# Design review: an antibody Fv against ribosomal protein uL23

The target is large ribosomal subunit protein uL23 from Thermoprotei.

Target sequence: MSSPIRRFVLTEKALMLAERENKITLIVDRSATKKTIKDEVERLYGVKVSYVNTMITPRGEKKAVVKLAPEHNAFDLLSRLGLL

Starting Fv, numbered sequentially along each chain: VH: QVQLVQSGAEVKKPGASVKVSCKASGYTFTSDAVHWVRQAPGQGLEWMGYIITFISLLKYNEKFKGKATMTSDTSASTAYMELSSLRSDDTAVYYCARLNLDTEDTEKYWGQGTTVTVSS VL: DIVMTQSPSTLSASVGDRVTITCKASQSVSKYLAWYQQKPGKAPKLLISDASTLQSGVPSRFSGSGSGTEFTLTISSLQPDDFATYFCQQHYSSPRTFGQGTKLEIK

Folding the sequences together gives this model.
Amino acid sequence: MSSPIRRFVLTEKALMLAERENKITLIVDRSATKKTIKDEVERLYGVKVSYVNTMITPRGEKKAVVKLAPEHNAFDLLSRLGLL
Amino acid sequence: QVQLVQSGAEVKKPGASVKVSCKASGYTFTSDAVHWVRQAPGQGLEWMGYIITFISLLKYNEKFKGKATMTSDTSASTAYMELSSLRSDDTAVYYCARLNLDTEDTEKYWGQGTTVTVSS
Amino acid sequence: DIVMTQSPSTLSASVGDRVTITCKASQSVSKYLAWYQQKPGKAPKLLISDASTLQSGVPSRFSGSGSGTEFTLTISSLQPDDFATYFCQQHYSSPRTFGQGTKLEIK
């Protein structure tokens, strides 16, 4: 309930980022910080995060692009979560 | 209504190949994968791999590399699986499926199955 | 590959019985396990996702439990419509693997 993560973005661009750059794409609470997003992703999914970039979408939502550490694979995570 | 419709049953001789089609009806292919699963007569289910059609991303079960080739035609909303160098132990029902676990009606996301029989 | 082993292979039971089918994984799959029902000549139908989440339209007499390496599917009061073969499936790691199946025969 207190998680800043609202949902995964699974658009064509987001999936290409996962394949090519080992990044997952999320919609998060507007108030979420890069640190809280990193910590929550690591806690919920059992992965290590290299860095987080955030931006505000045209619809006014906060989007986070999360680079996983090289020992983790973004597509394997998406598959494990049942998102594929 | 959403459904996956597969091509009809095939009878083949050893050494031949077969291409099974899986056409999406009532929706456009999405970001989730189209999976292939086989079931030999009287046996369990084996996951063969998936294709994410609009980015042409493939993942094979290593057991089926070299046997199966997955492709797609996005303009036709159709996924394909070709089996090469058929042997009698390739006799099975082959299903395509969408295995996204957050869908409301998962039964509608399996094809009806395509029976491939390999015999001399 | 993660091997999924079901027991029993065949189960005979009467209408109204409580039945339990088990599925053991050769290594931990966390909660990433699904249960499917398959009737003759038909594609599998998803009953339970993530070990215990009942799918929409599935009767509440079905329940799932477990995590890690041991999982159960329970039918609290068997009905005639429940005659089928049941499979567990892990999606923790590639390749996805299924149990060999449990044929439930109503007696």

None of these binders has been made or assayed, so every structure and binding effect is a prediction.

## The heavy chain at the target's C-terminus

Design 1 makes the substitution N100S in heavy-chain CDR-H3, where the asparagine only grazes the target's last residues, G82, L83 and L84. Computed binding is essentially unchanged. The serine forms a backbone-to-backbone hydrogen bond with target L84, and heavy-chain D102 meets target L83, but these additions bring no evident benefit. The starting Fv remains the running best.

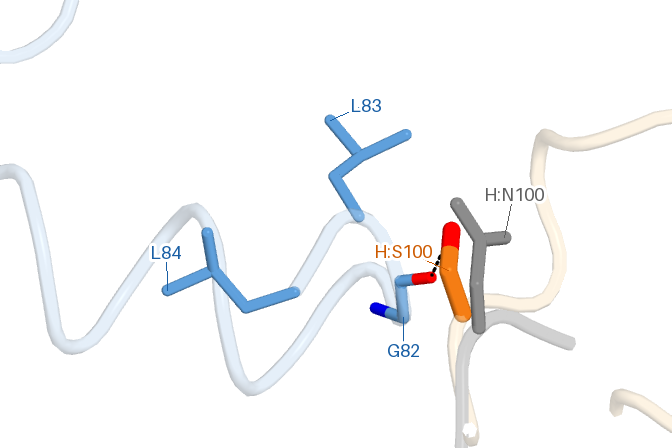
Heavy-chain N100S beside target G82, L83 and L84, with the old side chain gray, the new one orange and the target's residues blue. Here and below, any dashes link polar atoms that lie close in one sampled model; the discussion ignores those that don't recur across predictions.

Design 2 carries heavy-chain A33Y/F54L. In CDR-H1, A33 rests against target L84, while F54 in CDR-H2 lies against target E12. Computed binding goes down sharply, and the Fv cannot be placed reliably. Tyrosine may be too large for the space beside L84, though its effect cannot be separated from the loss of the phenylalanine ring.

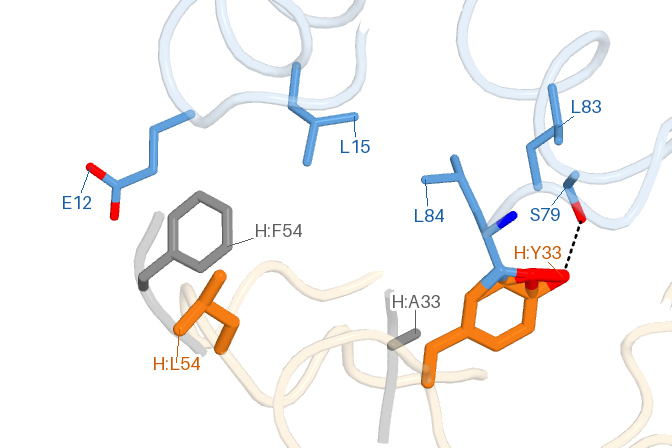
Heavy-chain A33Y/F54L with target E12, L15, S79, L83 and L84.

Design 3 pairs heavy-chain L99R with light-chain H91R. The leucine brushes target L84, and the histidine hydrogen-bonds to the backbone of target R80. Computed binding goes down. In a shifted pose, heavy-chain R99 lies against target L83 and L84, while light-chain R91 hardly reaches R80. Contacts appear at target F75 and S79, but heavy-chain S31 and L101 lose their hydrogen bonds to the backbone of target L10 and G82. The exchange seems unfavorable, and either arginine could be responsible.

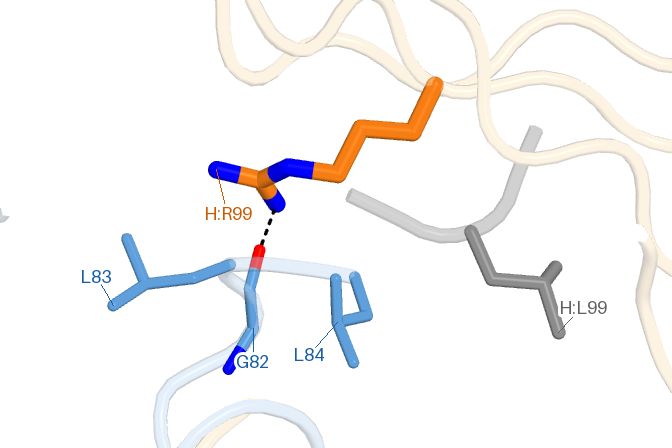
Heavy-chain L99R near target G82, L83 and L84, with the old binder overlaid on the new pose.

Design 4 tests heavy-chain D32I, replacing an aspartate at the fringe of target L83 and L84. Computed binding holds level. The isoleucine finds no lasting contact, and neighboring S31 loses its bond to target L10. Position 32 probably sits too far out for added hydrophobic surface to matter.

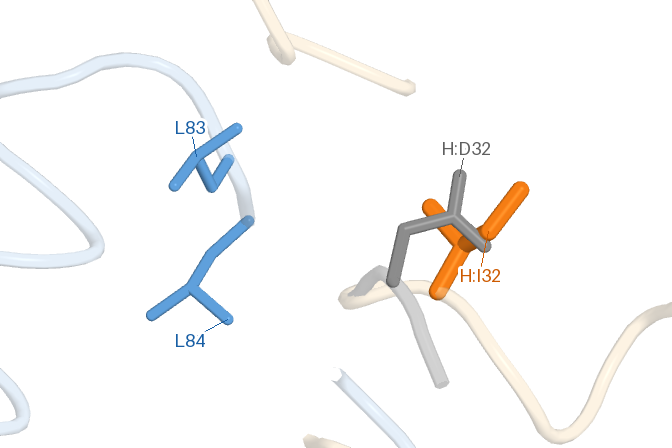
Heavy-chain D32I with target L83 and L84.

Design 5 introduces heavy-chain A33R/N100F. The alanine contacts target L84, and the asparagine skims G82 through L84. Computed binding goes down steeply, with no dependable pose to inspect. Two larger side chains may crowd the C-terminus, or the arginine may bury a charge against leucine; the pair leaves this open.

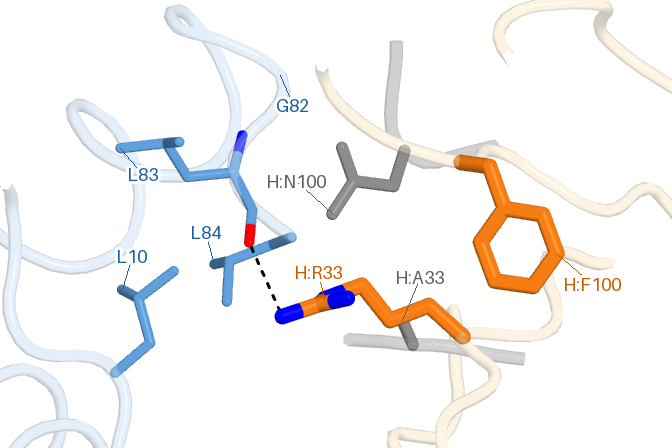
Heavy-chain A33R/N100F with target L10, G82, L83 and L84.

## The target helix from F75 to L81

Design 6 makes light-chain Y32W/R96Y. In CDR-L1, Y32 lies across target R80 and L81, and R96 in CDR-L3 lightly touches target S79 and L84. Here computed binding goes down. The tryptophan keeps R80 but loses L81, and the new tyrosine hydrogen-bonds to target D76. Heavy-chain Y50 gains target F75, but the heavy chain gives up its bonds to L10 and G82 and the contact between its I55 and target M16. The cost may therefore be spread across the interface, and belongs to neither substitution with certainty.

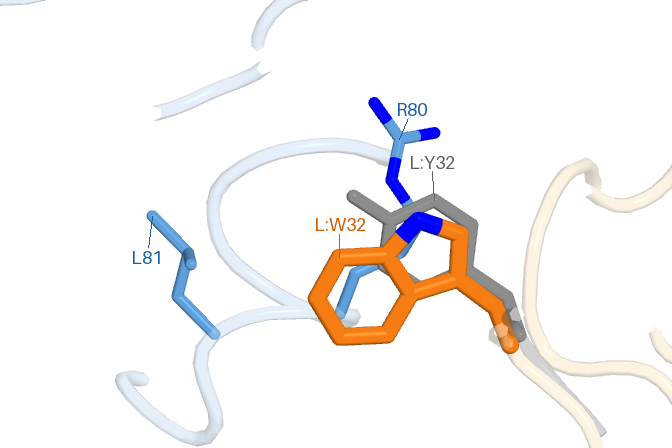
Light-chain Y32W near target R80 and L81, with the old binder overlaid on the new pose.

Design 7 is heavy-chain I52T, at a CDR-H2 residue that presses against target F75. Computed binding goes down by a wide margin, and no trustworthy pose emerges. Threonine keeps isoleucine's branching but is smaller and polar, which suggests that F75 needs a substantial nonpolar partner.

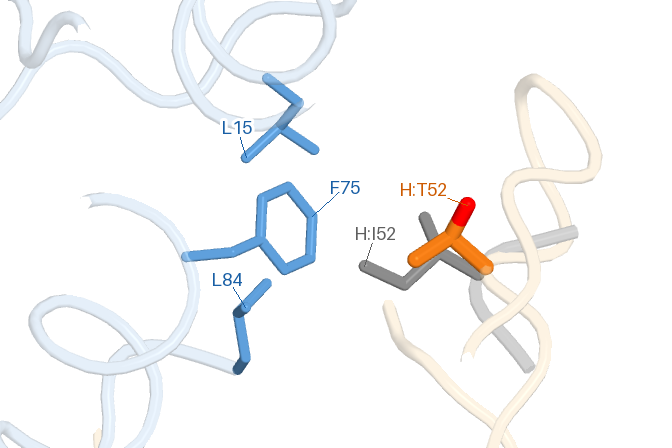
Heavy-chain I52T with target L15, F75 and L84.

Design 8, light-chain Y32S, replaces the ring lying over target R80 and L81. Computed binding goes down. The serine hydrogen-bonds to the R80 backbone, and light-chain H91 adds a bond to the backbone of target S79. These polar contacts apparently cannot repay the loss of the ring's broad surface.

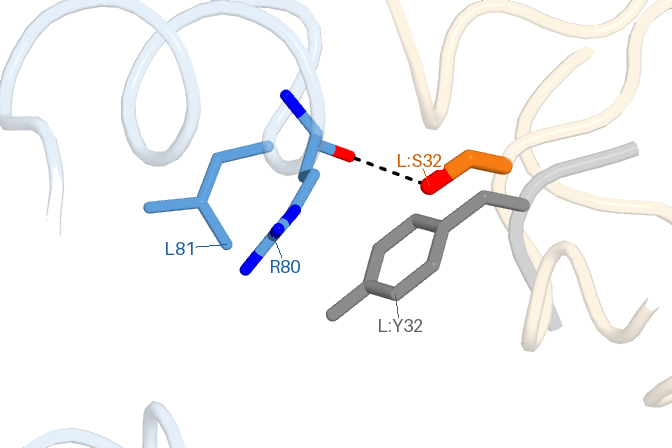
Light-chain Y32S with target R80 and L81.

## CDR-H1 and CDR-L1

Design 9 tests heavy-chain S31R. The serine hydrogen-bonds to the backbone of target L10 and touches L15. Computed binding stays about the same. Arginine keeps the bond but not the L15 contact, while heavy-chain N100 settles against target L84. The two side chains seem to do much the same job in this pose.

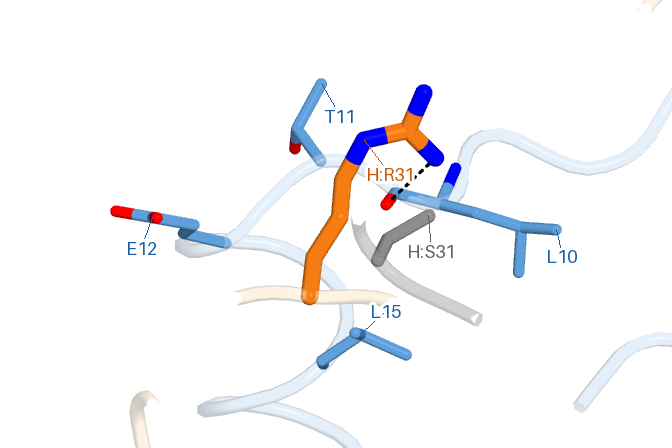
Heavy-chain S31R with target L10, T11, E12 and L15.

Design 10 makes light-chain Y32D, again at the tyrosine covering target R80 and L81. Computed binding goes down severely, and the pose becomes uncertain. Although aspartate can pair with arginine, the likely requirement here is surface coverage. Like serine, aspartate removes the ring, and it also brings a charge that is costly to strip of water.

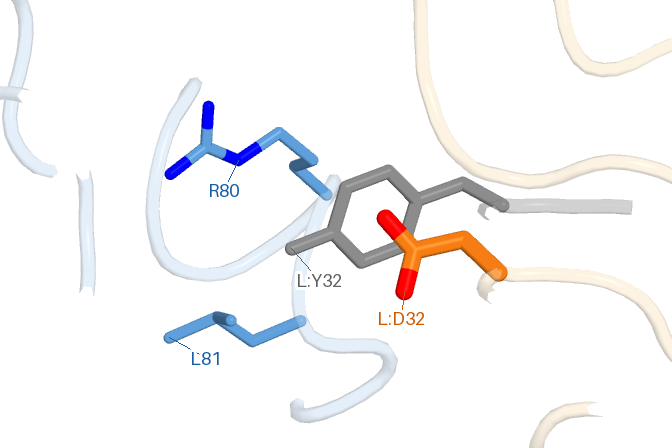
Light-chain Y32D with target R80 and L81.

Design 11 makes heavy-chain A33V, at the alanine facing target L84. Computed binding goes up, and this becomes the running best. Valine keeps the L84 contact as the pose shifts: heavy-chain L99 closes on L84, and light-chain R96 hydrogen-bonds to target S79. Meanwhile heavy-chain S31 loses its bond to target L10, and L101 lets go of target G82. A modest nonpolar enlargement plausibly fills space around L84 that tyrosine or arginine would overfill, though those were tried only in pairs.

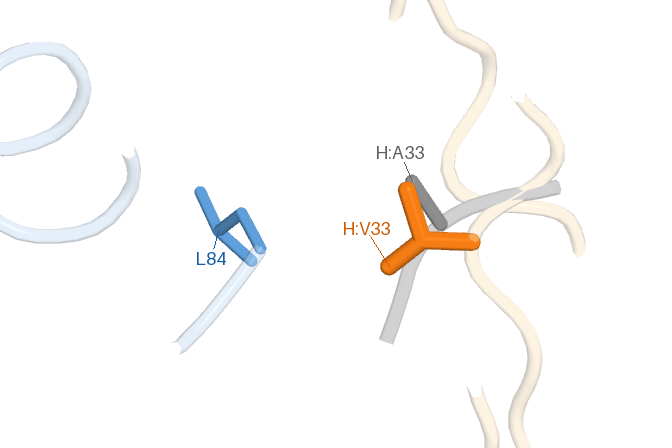
Heavy-chain A33V with target L84.

## The CDR3 loops and target residues S79 to L84

Design 12 adds heavy-chain S31R and light-chain R96K to the A33V design. In this background the serine has no stable target contact, while R96 hydrogen-bonds to target S79 and to the backbones of S79 and L84. Computed binding goes up, and both substitutions are carried forward. Heavy-chain R31 restores the bond to the target L10 backbone, and light-chain K96 keeps a bond to S79. Heavy-chain Y50 and L99 gain target F75 and L83 respectively, and heavy-chain L57 takes over target M16 from I55. Arginine's reach may matter now that serine no longer makes the bond, which would fit the neutral design 9, but the lysine could equally account for the gain.

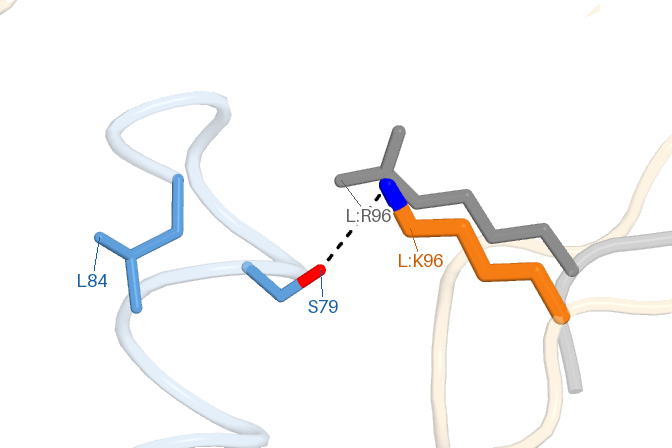
Light-chain R96K with target S79 and L84.

Design 13 tries heavy-chain L99R alone, where the leucine now sits against target L83 and L84. There is no appreciable change in computed binding, so the running best keeps leucine. Arginine retains L83 and hydrogen-bonds to the backbones of target G82 and L83, and heavy-chain H35 bonds to the L84 backbone. The polar gains appear to balance the lost nonpolar contact with L84.

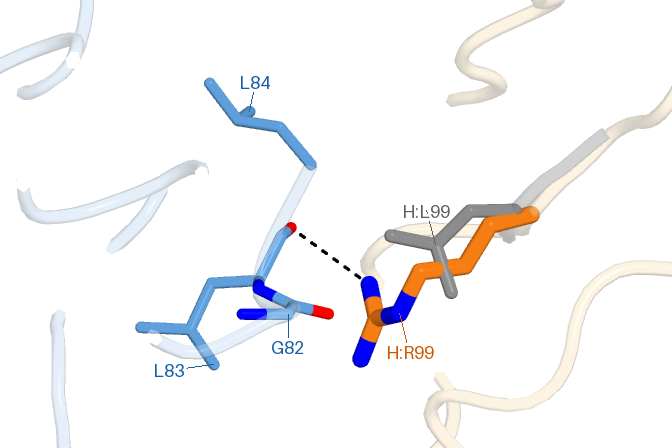
Heavy-chain L99R with target G82, L83 and L84.

Design 14 is light-chain H91Y, at the histidine bonded to the backbone of target R80. Computed binding is about level, and the histidine stays. Tyrosine leans against R80 in place of the hydrogen bond, apparently an even trade.

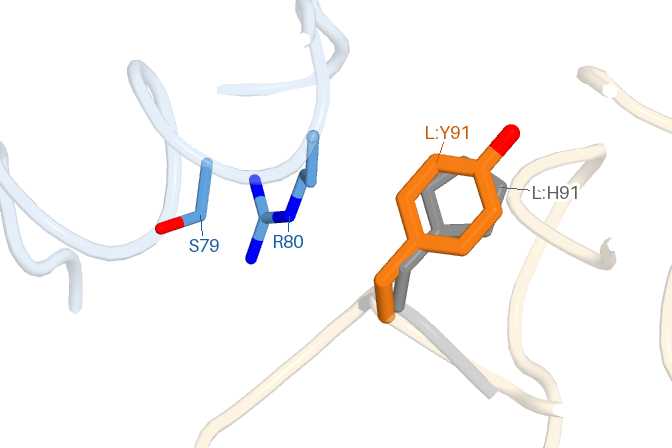
Light-chain H91Y with target S79 and R80.

Design 15 carries light-chain Y32M/Y92F. Both tyrosines lie against target R80, and Y92 also hydrogen-bonds to it through its own backbone. Computed binding goes down sharply. All of these contacts persist, so they do not explain the result. Losing Y32 would fit the other variants at that position, but a role for the Y92 hydroxyl cannot be excluded.

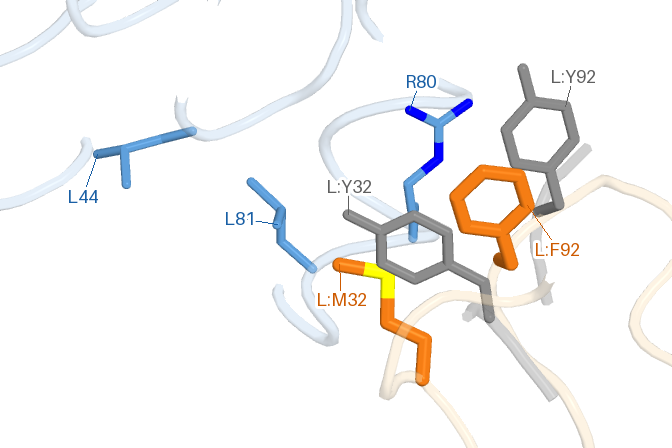
Light-chain Y32M/Y92F with target L44, R80 and L81.

## The CDR-H2 flank

Design 16 makes heavy-chain L58A, at a residue with no persistent target contact. Computed binding goes up, making this the running best. The alanine also stays clear of the target, but its neighbors change partners. Heavy-chain K59 forms a salt bridge with target E19, and heavy-chain Y50 and I52 reach target L84. In exchange, heavy-chain Y50, F54 and L57 release target F75, E12 and M16 respectively. The effect is presumably indirect, with the smaller side chain letting the loop settle differently.

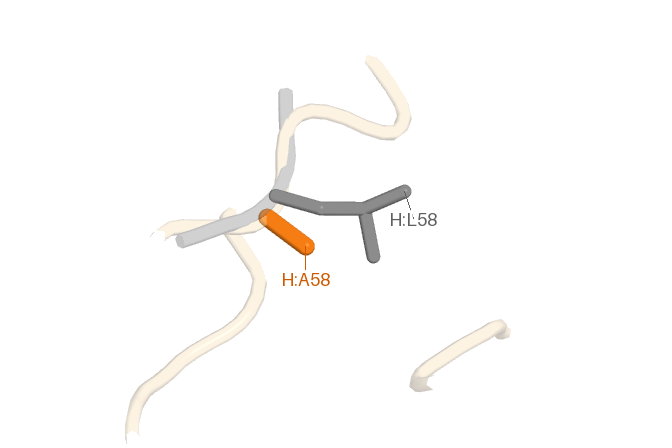
Heavy-chain L58A, with no target residue near enough to be drawn.

## The whole interface

The best design overall is design 16, which carries heavy-chain S31R/A33V/L58A and light-chain R96K. Its computed binding is far above that of the starting Fv, and its interface is predicted with confidence.

Final sequence: VH: QVQLVQSGAEVKKPGASVKVSCKASGYTFTRDVVHWVRQAPGQGLEWMGYIITFISLAKYNEKFKGKATMTSDTSASTAYMELSSLRSDDTAVYYCARLNLDTEDTEKYWGQGTTVTVSS VL: DIVMTQSPSTLSASVGDRVTITCKASQSVSKYLAWYQQKPGKAPKLLISDASTLQSGVPSRFSGSGSGTEFTLTISSLQPDDFATYFCQQHYSSPKTFGQGTKLEIK

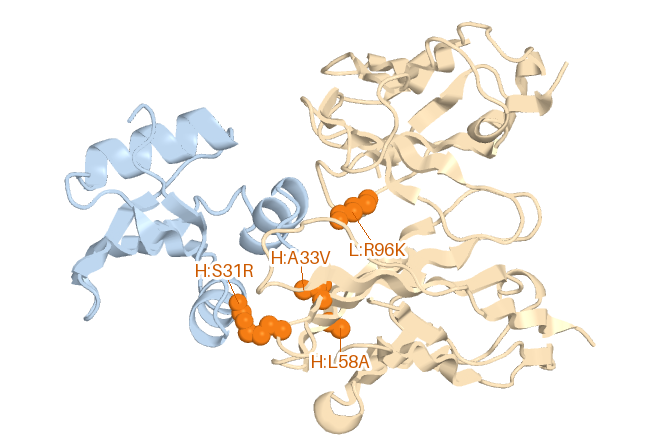
The whole final complex, with the target pale blue, the binder pale orange and the side chains that differ from the start shown as orange spheres.

The predictions favor a close nonpolar fit around the target's terminal L84, supplied by heavy-chain V33, Y50, I52, L99 and L101. Valine is preferred to alanine at position 33. Heavy-chain I52 also meets target L15 and F75 and appears to need its hydrophobic bulk, with F54, I55 and L57 extending that surface. On the light chain, the favored arrangement keeps Y32 over target R80 and L81, with Y92 alongside R80.

Around this core, the best model uses long, basic side chains: heavy-chain R31 to the backbone of target L10, heavy-chain K59 to target E19, and light-chain K96 to target S79. The substitutions at 31 and 96 are supported only as a pair. A small residue is favored at heavy-chain 58, while arginine at heavy-chain 99, serine at heavy-chain 100 and tyrosine at light-chain 91 are tolerated without predicted gain.

The predictions argue against a small polar residue at heavy-chain 52 and against replacing light-chain Y32, particularly with aspartate. With less certainty, since the evidence comes from paired substitutions, they also disfavor large residues at heavy-chain 33 and arginine at light-chain 91. Extra hydrogen bonds to the target's backbone are not enough by themselves to raise computed binding, so the nonpolar and aromatic contacts are the ones to preserve first.